Mutations in a minibinder against a Clostridium YopX family protein

The target was a YopX family protein from Clostridium.

Target sequence: MSREIKFRIRDLKENKFIDLKEFIITFDSCGLEIYKNNGMILEEYEINQYTGLKDANNVDVYEGDLIPYQFNEDVKGVVRYGEYKNPFDDEHASHTGFYVDFREQKHKNLLRKDLGFWLKISCVCGNIYEIN

Starting binder sequence: MTNEEEFQALKEKVLVLVEKFKAAGKNPSEELKAEHKEVKDEVWDLKQKVDAGPADPQLDFLVDVIMLILIMDPNDEEFEKFMKKLLN

Predicted structure:
């Protein structure tokens, strides 16, 4: 297995990605907990998984990253994981994996959603936490 | 010119571009790339007009179809599958 497994963690209170060197992640009977080295528990966070893909600028692509629409960079899709369909699929076919969700579009009629397609023609332009 | 008439003209341009890119393969000329960019800009302008006008679901769909065609690789197997579904 050559696929790199990694993630990033967004502290929702401070609205910053944490430095993993300063934190300890534990699993126990109560589930997942994230501690600062001083013992403080991180209470409000989101975990973004690395997709295993890089964009053309050699930037790692994570869940929650933004991909600009090729026709208008102000239109952003969000990298997500889940079930999706492409325009070429049979009615009953579906895929599971990383995809780009253009949810804010008025019309999503014929958009390919597979992440690999979008990374051939577009690069990461931000993430959902840093939209200005 | 109506949005429908403009769409028909752009559809013709898009179909011609597809054939030019198929013929060029991996070596499209700078002139062909410039033509592609020009047509992309024209289609985007039409999309804005259609979105701003009265609801027209059929035209909205058709404009989205040619937009998708413009960003696909005509030499990709998925492209041929897509085109076959459109013709049926």
């Amino acid at each position: 297995m050559s696929r790199e497994i990694k993630f990033r963690i967004r502290d929702l209170k401070e609205n910053k990605f944490i430095d993993l060197k300063e934190f300890i992640i534990t699993f126990d009977s109560c589930g997942l907990e994230i501690y600062k080295n001083n013992g403080m528990i991180l209470e409000e966070y989101e975990i973004n998984q690395y997709t295993g893909l890089k964009d053309a600028n050699n930037v790692d692509v994570y869940e929650g990253d933004l991909i600009p629409y090729q026709f208008n960079e102000d239109v952003k899709g969000v990298v997500r994981y889940g079930e999706y369909k492409n325009p070429f699929d049979d009615e009953h076919a579906s895929h599971t994996g990383f995809y780009v969700d253009f949810r804010e579009q008025k019309h999503k009629n014929l958009l390919r959603k597979d992440l690999g397609f979008w990374l051939k023609i577009s690069c990461v332009c931000g993430n959902i936490y840093e939209i200005n | 010119m109506t949005n429908e008439e403009e769409f028909q003209a752009l559809k013709e341009k898009v179909l011609v571009l597809v054939e030019k890119f198929k013929a060029a393969g991996k070596n499209p000329s700078e002139e062909l790339k410039a033509e592609h960019k020009e047509v992309k800009d024209e289609v985007w302008d039409l999309k804005q007009k259609v979105d701003a006008g009265p609801a027209d679901p059929q035209l909205d769909f058709l404009v989205d179809v040619i937009m998708l065609i413009l960003i696909m690789d005509p030499n990709d197997e998925e492209f041929e599958k897509f085109m076959k579904k459109l013709l049926n």

All structures and changes in binding described here were predicted by calculation, and none was measured.

1. The mutant L68Q, in helix 3 of the binder, ranked higher than the starting design. Leucine had rested against the target's loop residues at P87 and against its helical L110. Glutamine kept L110 and exchanged P87 for L111. A polar amide may suit this site better than a purely hydrocarbon side chain, although no new hydrogen bond appeared to account for the gain. The mutant became the working design.

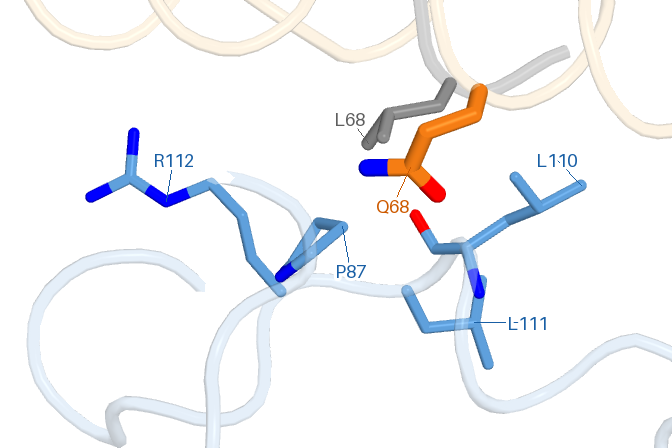
L68Q is shown with target residues P87, L110, L111 and R112, with the old side chain in gray, the new one in orange and the target's residues in blue. In every panel, a dashed line is a polar contact in that particular model; the text follows the consensus of the predictions, so the two can differ.

2. W44F+L70I+D76E ranked far below the working design and was dropped. The binder's W44, in helix 2, had lain against target F71 and N72, and its L70, in helix 3, also met F71. The loop residue D76 had no stable partner. The mutant could not be placed reliably on the target. A smaller ring and a differently branched side chain may together have spoiled the fit around F71, but no single mutation could be blamed.

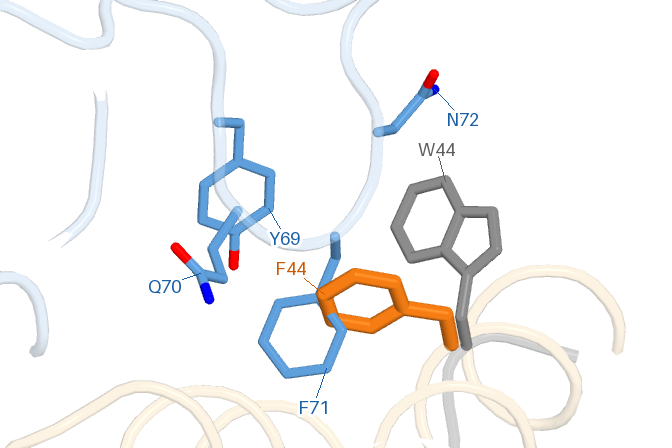
W44F is shown with target Y69, Q70, F71 and N72, the mutant laid onto the earlier design's pose.

3. The calculation strongly disfavored D60I, in helix 3. The aspartate had formed a salt bridge with target K106 and touched H107. With isoleucine, no dependable binding arrangement emerged. Isoleucine cannot pair with a lysine's charge, so the loss of that pairing was a plausible cause. D60 was retained.

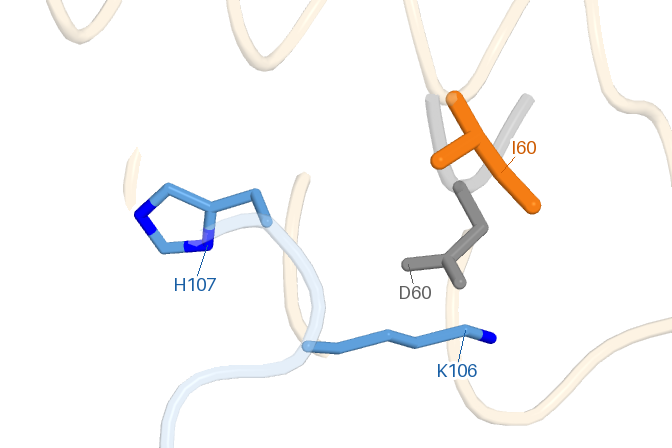
D60I is shown with target K106 and H107.

4. F82M, in helix 4, left the ranking essentially unchanged. Phenylalanine had covered target P87 and F88, whereas methionine reached only F88, and the binder shifted on the target. Its V65 and Q68 now met F88, and its D64 traded a hydrogen bond with H107 for one with the backbone of L110, while D60 lost touch with H107. These gains and losses may have canceled. The working design kept F82.

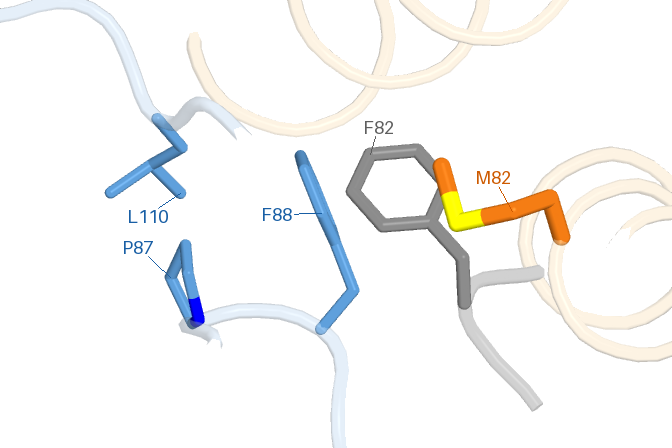
F82M is shown with target P87, F88 and L110.

5. With F61E, in helix 3, the design ranked much higher. The aromatic ring had touched target H107 and L110, and glutamate touched only L110. Elsewhere, the binder's Q68 gained a hydrogen bond to the backbone of target R112 and its F82 came against R112, while D64 lost its hydrogen bond and packing with H107. Glutamate formed no salt bridge of its own, so the benefit may have been indirect, with removal of the ring letting the binder settle toward R112. The working design now carried L68Q+F61E.

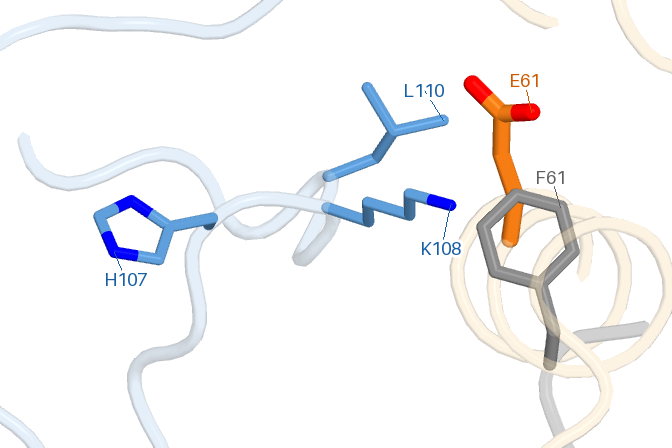
F61E is shown with target H107, K108 and L110.

6. D64S, also in helix 3, was neither favored nor disfavored. Aspartate and serine both lay against target L110. The carboxylate had already lost its hydrogen bond to H107, which may explain why a small, uncharged polar residue served equally well. The mutation was not adopted at this step.

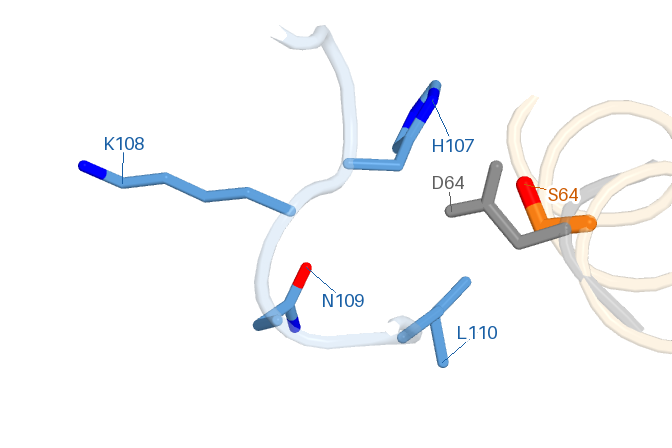
D64S is shown with target H107, K108, N109 and L110.

7. D64L ranked lower than the working design. Leucine touched target L110 just as aspartate had, so the contacts did not explain the decline. Taken with the serine result, it suggested that the position suits a short polar side chain better than a bulkier hydrophobic one, even beside a target leucine. D64 stayed.

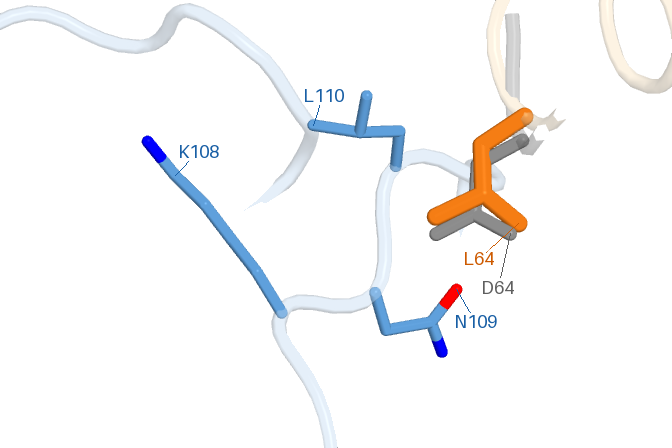
D64L is shown with target K108, N109 and L110.

8. L70R, in helix 3, was heavily disfavored and was discarded. Leucine had supplied a nonpolar surface for the ring of target F71, and with arginine the calculation found no trustworthy placement of the binder. A long, charged side chain probably could not replace that compact hydrophobic contact. Here the loss belonged to position 70 alone.

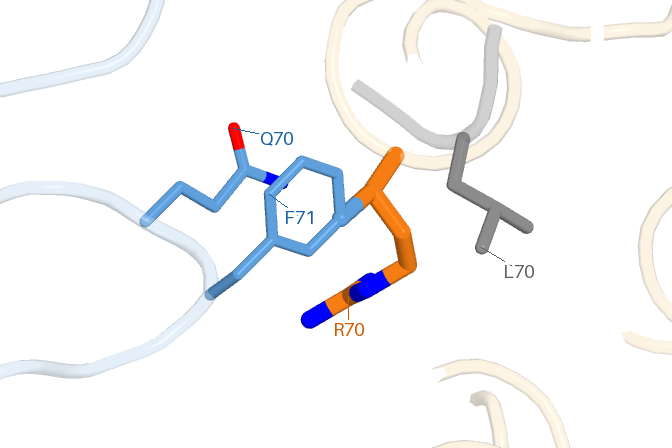
L70R is shown with target Q70 and F71.

9. The neighboring helix 3 mutation, I71N, ranked lower. The binder's isoleucine had reached from target Q70 and F71, in a loop, to F117, W118 and I121, in a helix. Asparagine kept Q70, F71 and I121 but lost the aromatic pair F117 and W118. The binder's E78 gained a salt bridge with R112 and its D64 touched H107 again, while F82 left R112. The new contacts apparently did not make up for placing a polar amide in a largely hydrophobic site, and I71 was kept.

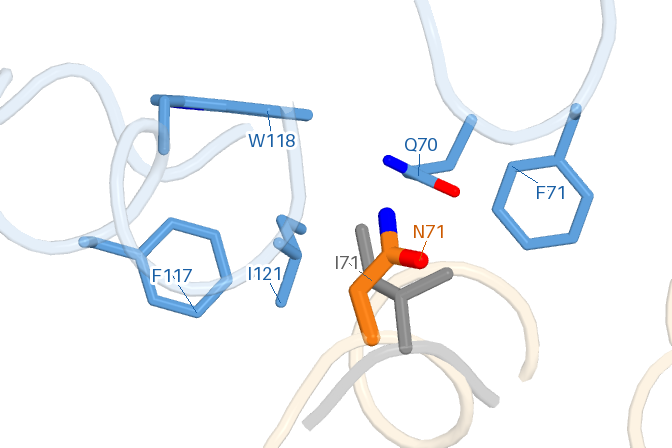
I71N is shown with target Q70, F71, F117, W118 and I121.

10. L70G+D76S+F82R fell far down the ranking and was set aside. In the working design, the binder's L70 met target F71, its loop residue D76 now formed a salt bridge with R112, and its F82 lay against P87, F88 and R112. The mutant's position on the target was too uncertain to interpret. Glycine removes a side chain and tends to weaken a helix, serine removes a negative charge, and arginine would bring a positive charge near R112. Any of these could have contributed.

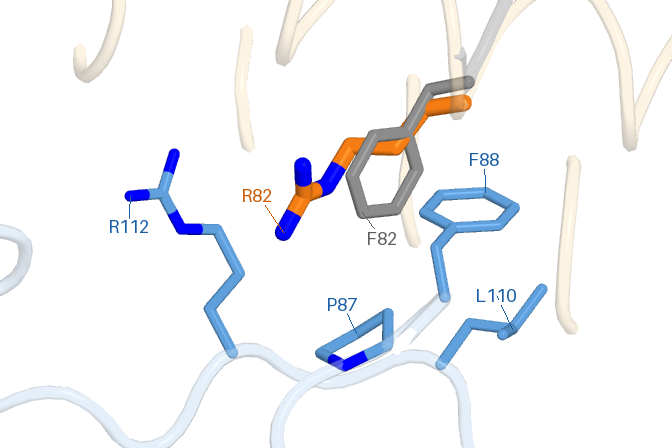
F82R is shown with target P87, F88, L110 and R112, the mutant laid onto the earlier design's pose.

11. The calculation placed K40L+K81A+F82Y far below the working design. The binder's K40, in helix 2, had donated a hydrogen bond to the backbone of target Q70 while lying along F71. In helix 4, K81 had touched F88, and F82 had met P87, F88 and R112. No reliable complex was obtained for the mutant. Leucine cannot make the lysine's hydrogen bond, and alanine offers little reach toward F88, but the effects could not be separated. None of the mutations was kept.

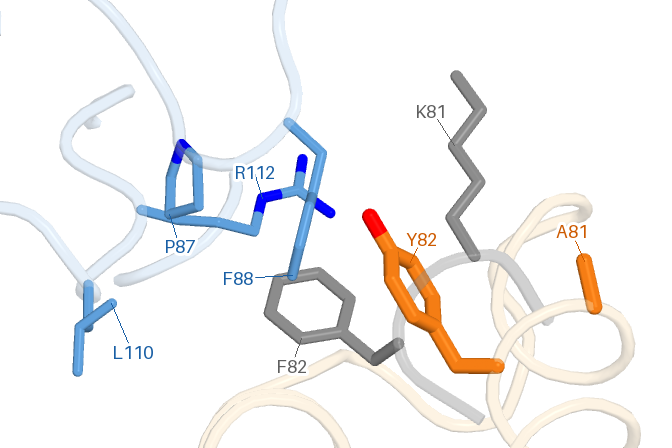
F82Y and K81A are shown with target P87, F88, L110 and R112.

12. L70M ranked about level with the working design. Methionine only grazed target F71, where leucine had made firmer contact. Set beside the arginine result, this suggested that an uncharged, nonpolar side chain mattered more at position 70 than close packing did. Leucine remained in place.

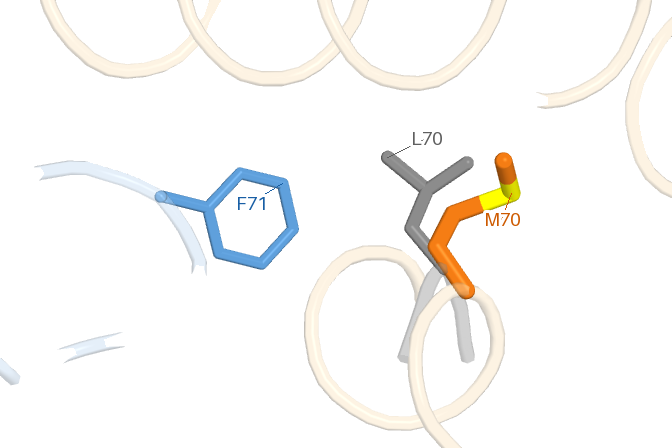
L70M is shown with target F71.

13. A9E+E61F+Q68L was strongly disfavored and went no further. Position 9, in helix 1, had no lasting contact with the target in either form, and the other mutations restored the starting residues in helix 3. The binder's residue 61 still touched target L110. Residue 68, however, gave up L111 and the hydrogen bond to the R112 backbone and returned to P87. The binder's F82 also left R112, and its D64 regained a hydrogen bond with H107. Undoing the earlier gains was the likely explanation, though A9E was not tested separately.

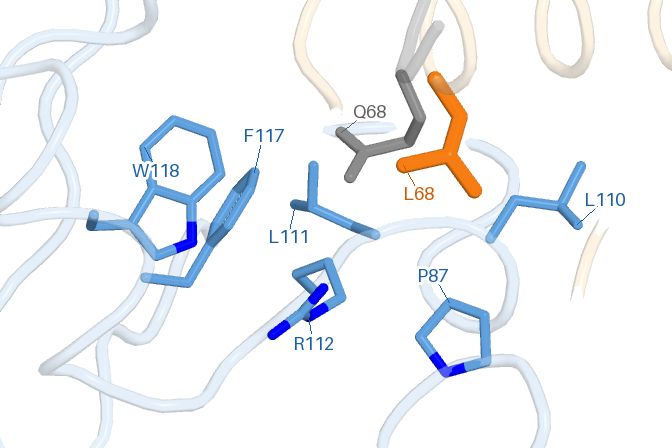
Q68L is shown with target P87, L110, L111, R112, F117 and W118.

14. Q68L on its own also ranked far lower. Leucine touched target P87 and R112, but it lost L111 and could not reproduce glutamine's hydrogen bond to the R112 backbone. The binder's E61 moved from L110 to F88, V65 also met F88, and F82 lost P87. This loss was larger than the gain from L68Q in the first mutant, suggesting that glutamine became more valuable once E61 was present and the hydrogen bond had formed. Q68 was retained.

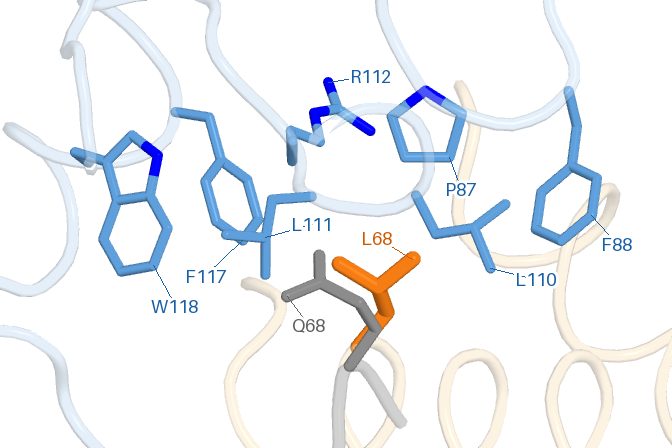
Q68L is shown with target P87, F88, L110, L111, R112, F117 and W118.

15. The calculation favored K47R+K49R+D64S over the working design. In helix 2 of the binder, K47 had lacked a stable partner, whereas R47 lay against target H107. Position 49 stayed out of steady contact, and S64 touched L110 as aspartate had. The binder's D51 gained packing and a backbone hydrogen bond with K106, and M67 reached H107, while E61 left L110. Since D64S alone had been neutral, the broad guanidinium group of R47 against the histidine was a plausible source of the gain, but it was not isolated. All three mutations entered the working design.

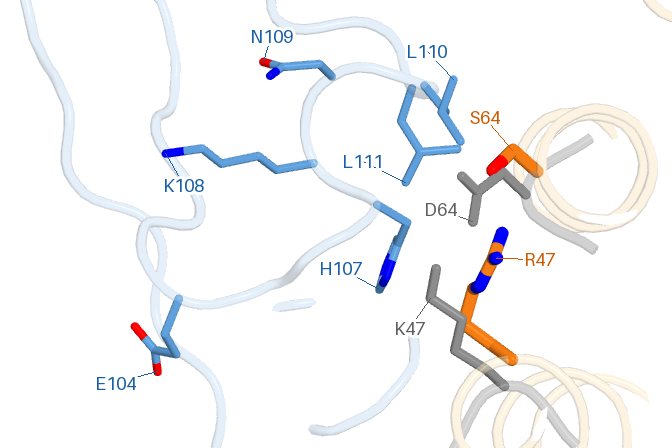
D64S and K47R are shown with target E104, H107, K108, N109, L110 and L111.

16. D51R, in helix 2, ranked lower and was not kept. Aspartate had touched target K106, made a backbone hydrogen bond with it, and also formed a hydrogen bond with H107. Arginine still touched K106 but made neither bond. The binder's M67 lost H107 and its Q68 lost F117, although E61 regained L110. A short acidic side chain probably suits this lysine and histidine better than a long basic one.

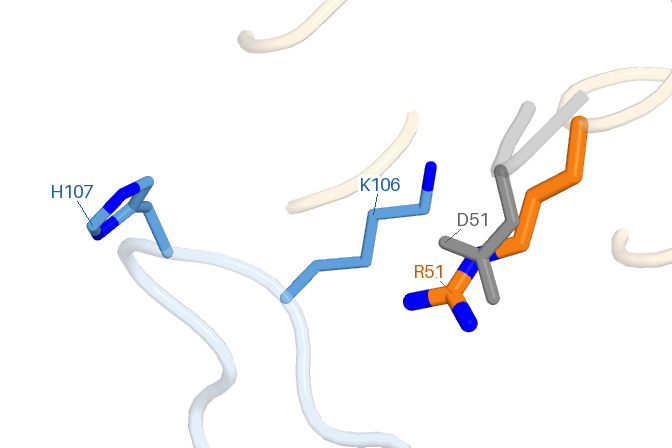
D51R is shown with target K106 and H107.

17. F82Y, in helix 4, made no appreciable difference to the ranking. Tyrosine kept phenylalanine's contacts with target F88 and R112 but lost P87. The binder's E61 and V65 gained F88, while M67 lost H107 and Q68 lost F117. The tolerance of the added hydroxyl suggested that the large loss in mutant 11 involved the lysine mutations, although the working design had changed since then. F82 was kept.

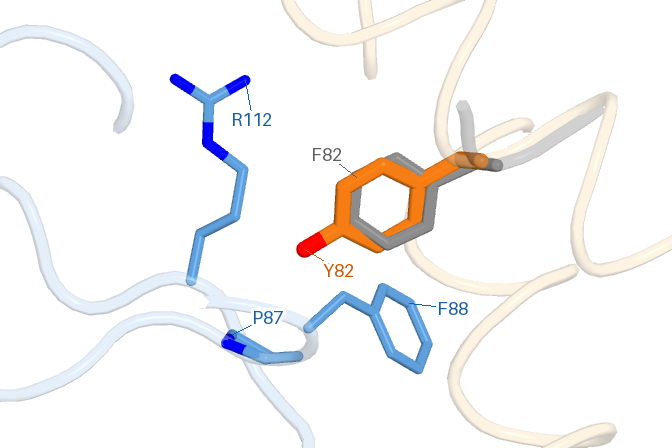
F82Y is shown with target P87, F88 and R112.

The best design overall was mutant 15, which carried K47R+K49R+F61E+D64S+L68Q. It ranked far above the starting design, and its interface was predicted with confidence.

Final binder sequence: MTNEEEFQALKEKVLVLVEKFKAAGKNPSEELKAEHKEVKDEVWDLRQRVDAGPADPQLDELVSVIMQILIMDPNDEEFEKFMKKLLN

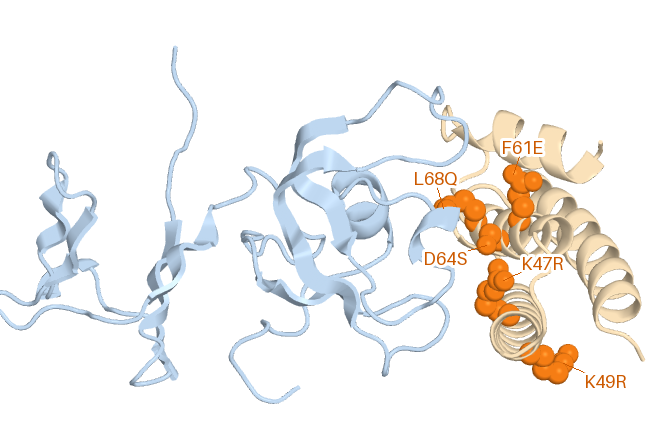
The final complex is shown with the target in pale blue, the binder in pale orange and the side chains that differ from the start as orange spheres.

For this target, the predictions favored a hydrophobic center with polar residues around it. The binder's I71 reached target F71, F117, W118 and I121, and a nonpolar residue at position 70, leucine or methionine, was accepted beside F71. W44, M67 and K40 also surrounded that ring, with K40 forming hydrogen bonds to Q70, although none of these was tested alone. At the target's P87 and F88, binder position 82 accepted phenylalanine, tyrosine or methionine, with K81 and K85 also lying against F88.

Among the polar residues, the predictions most clearly favored glutamate over phenylalanine at binder position 61 and glutamine at 68, where the amide bonded to the backbone of target R112. The binder's D76 paired with the charge of that same arginine. Near target K106 and H107, aspartate was preferred at 51 and 60, arginine at 47 was part of a favored combination, and position 64 suited a short polar residue. The calculation disfavored arginine at 51 or 70, asparagine at 71, and hydrophobic residues at 60, 61, 64 or 68, even though position 64 faced a leucine on the target.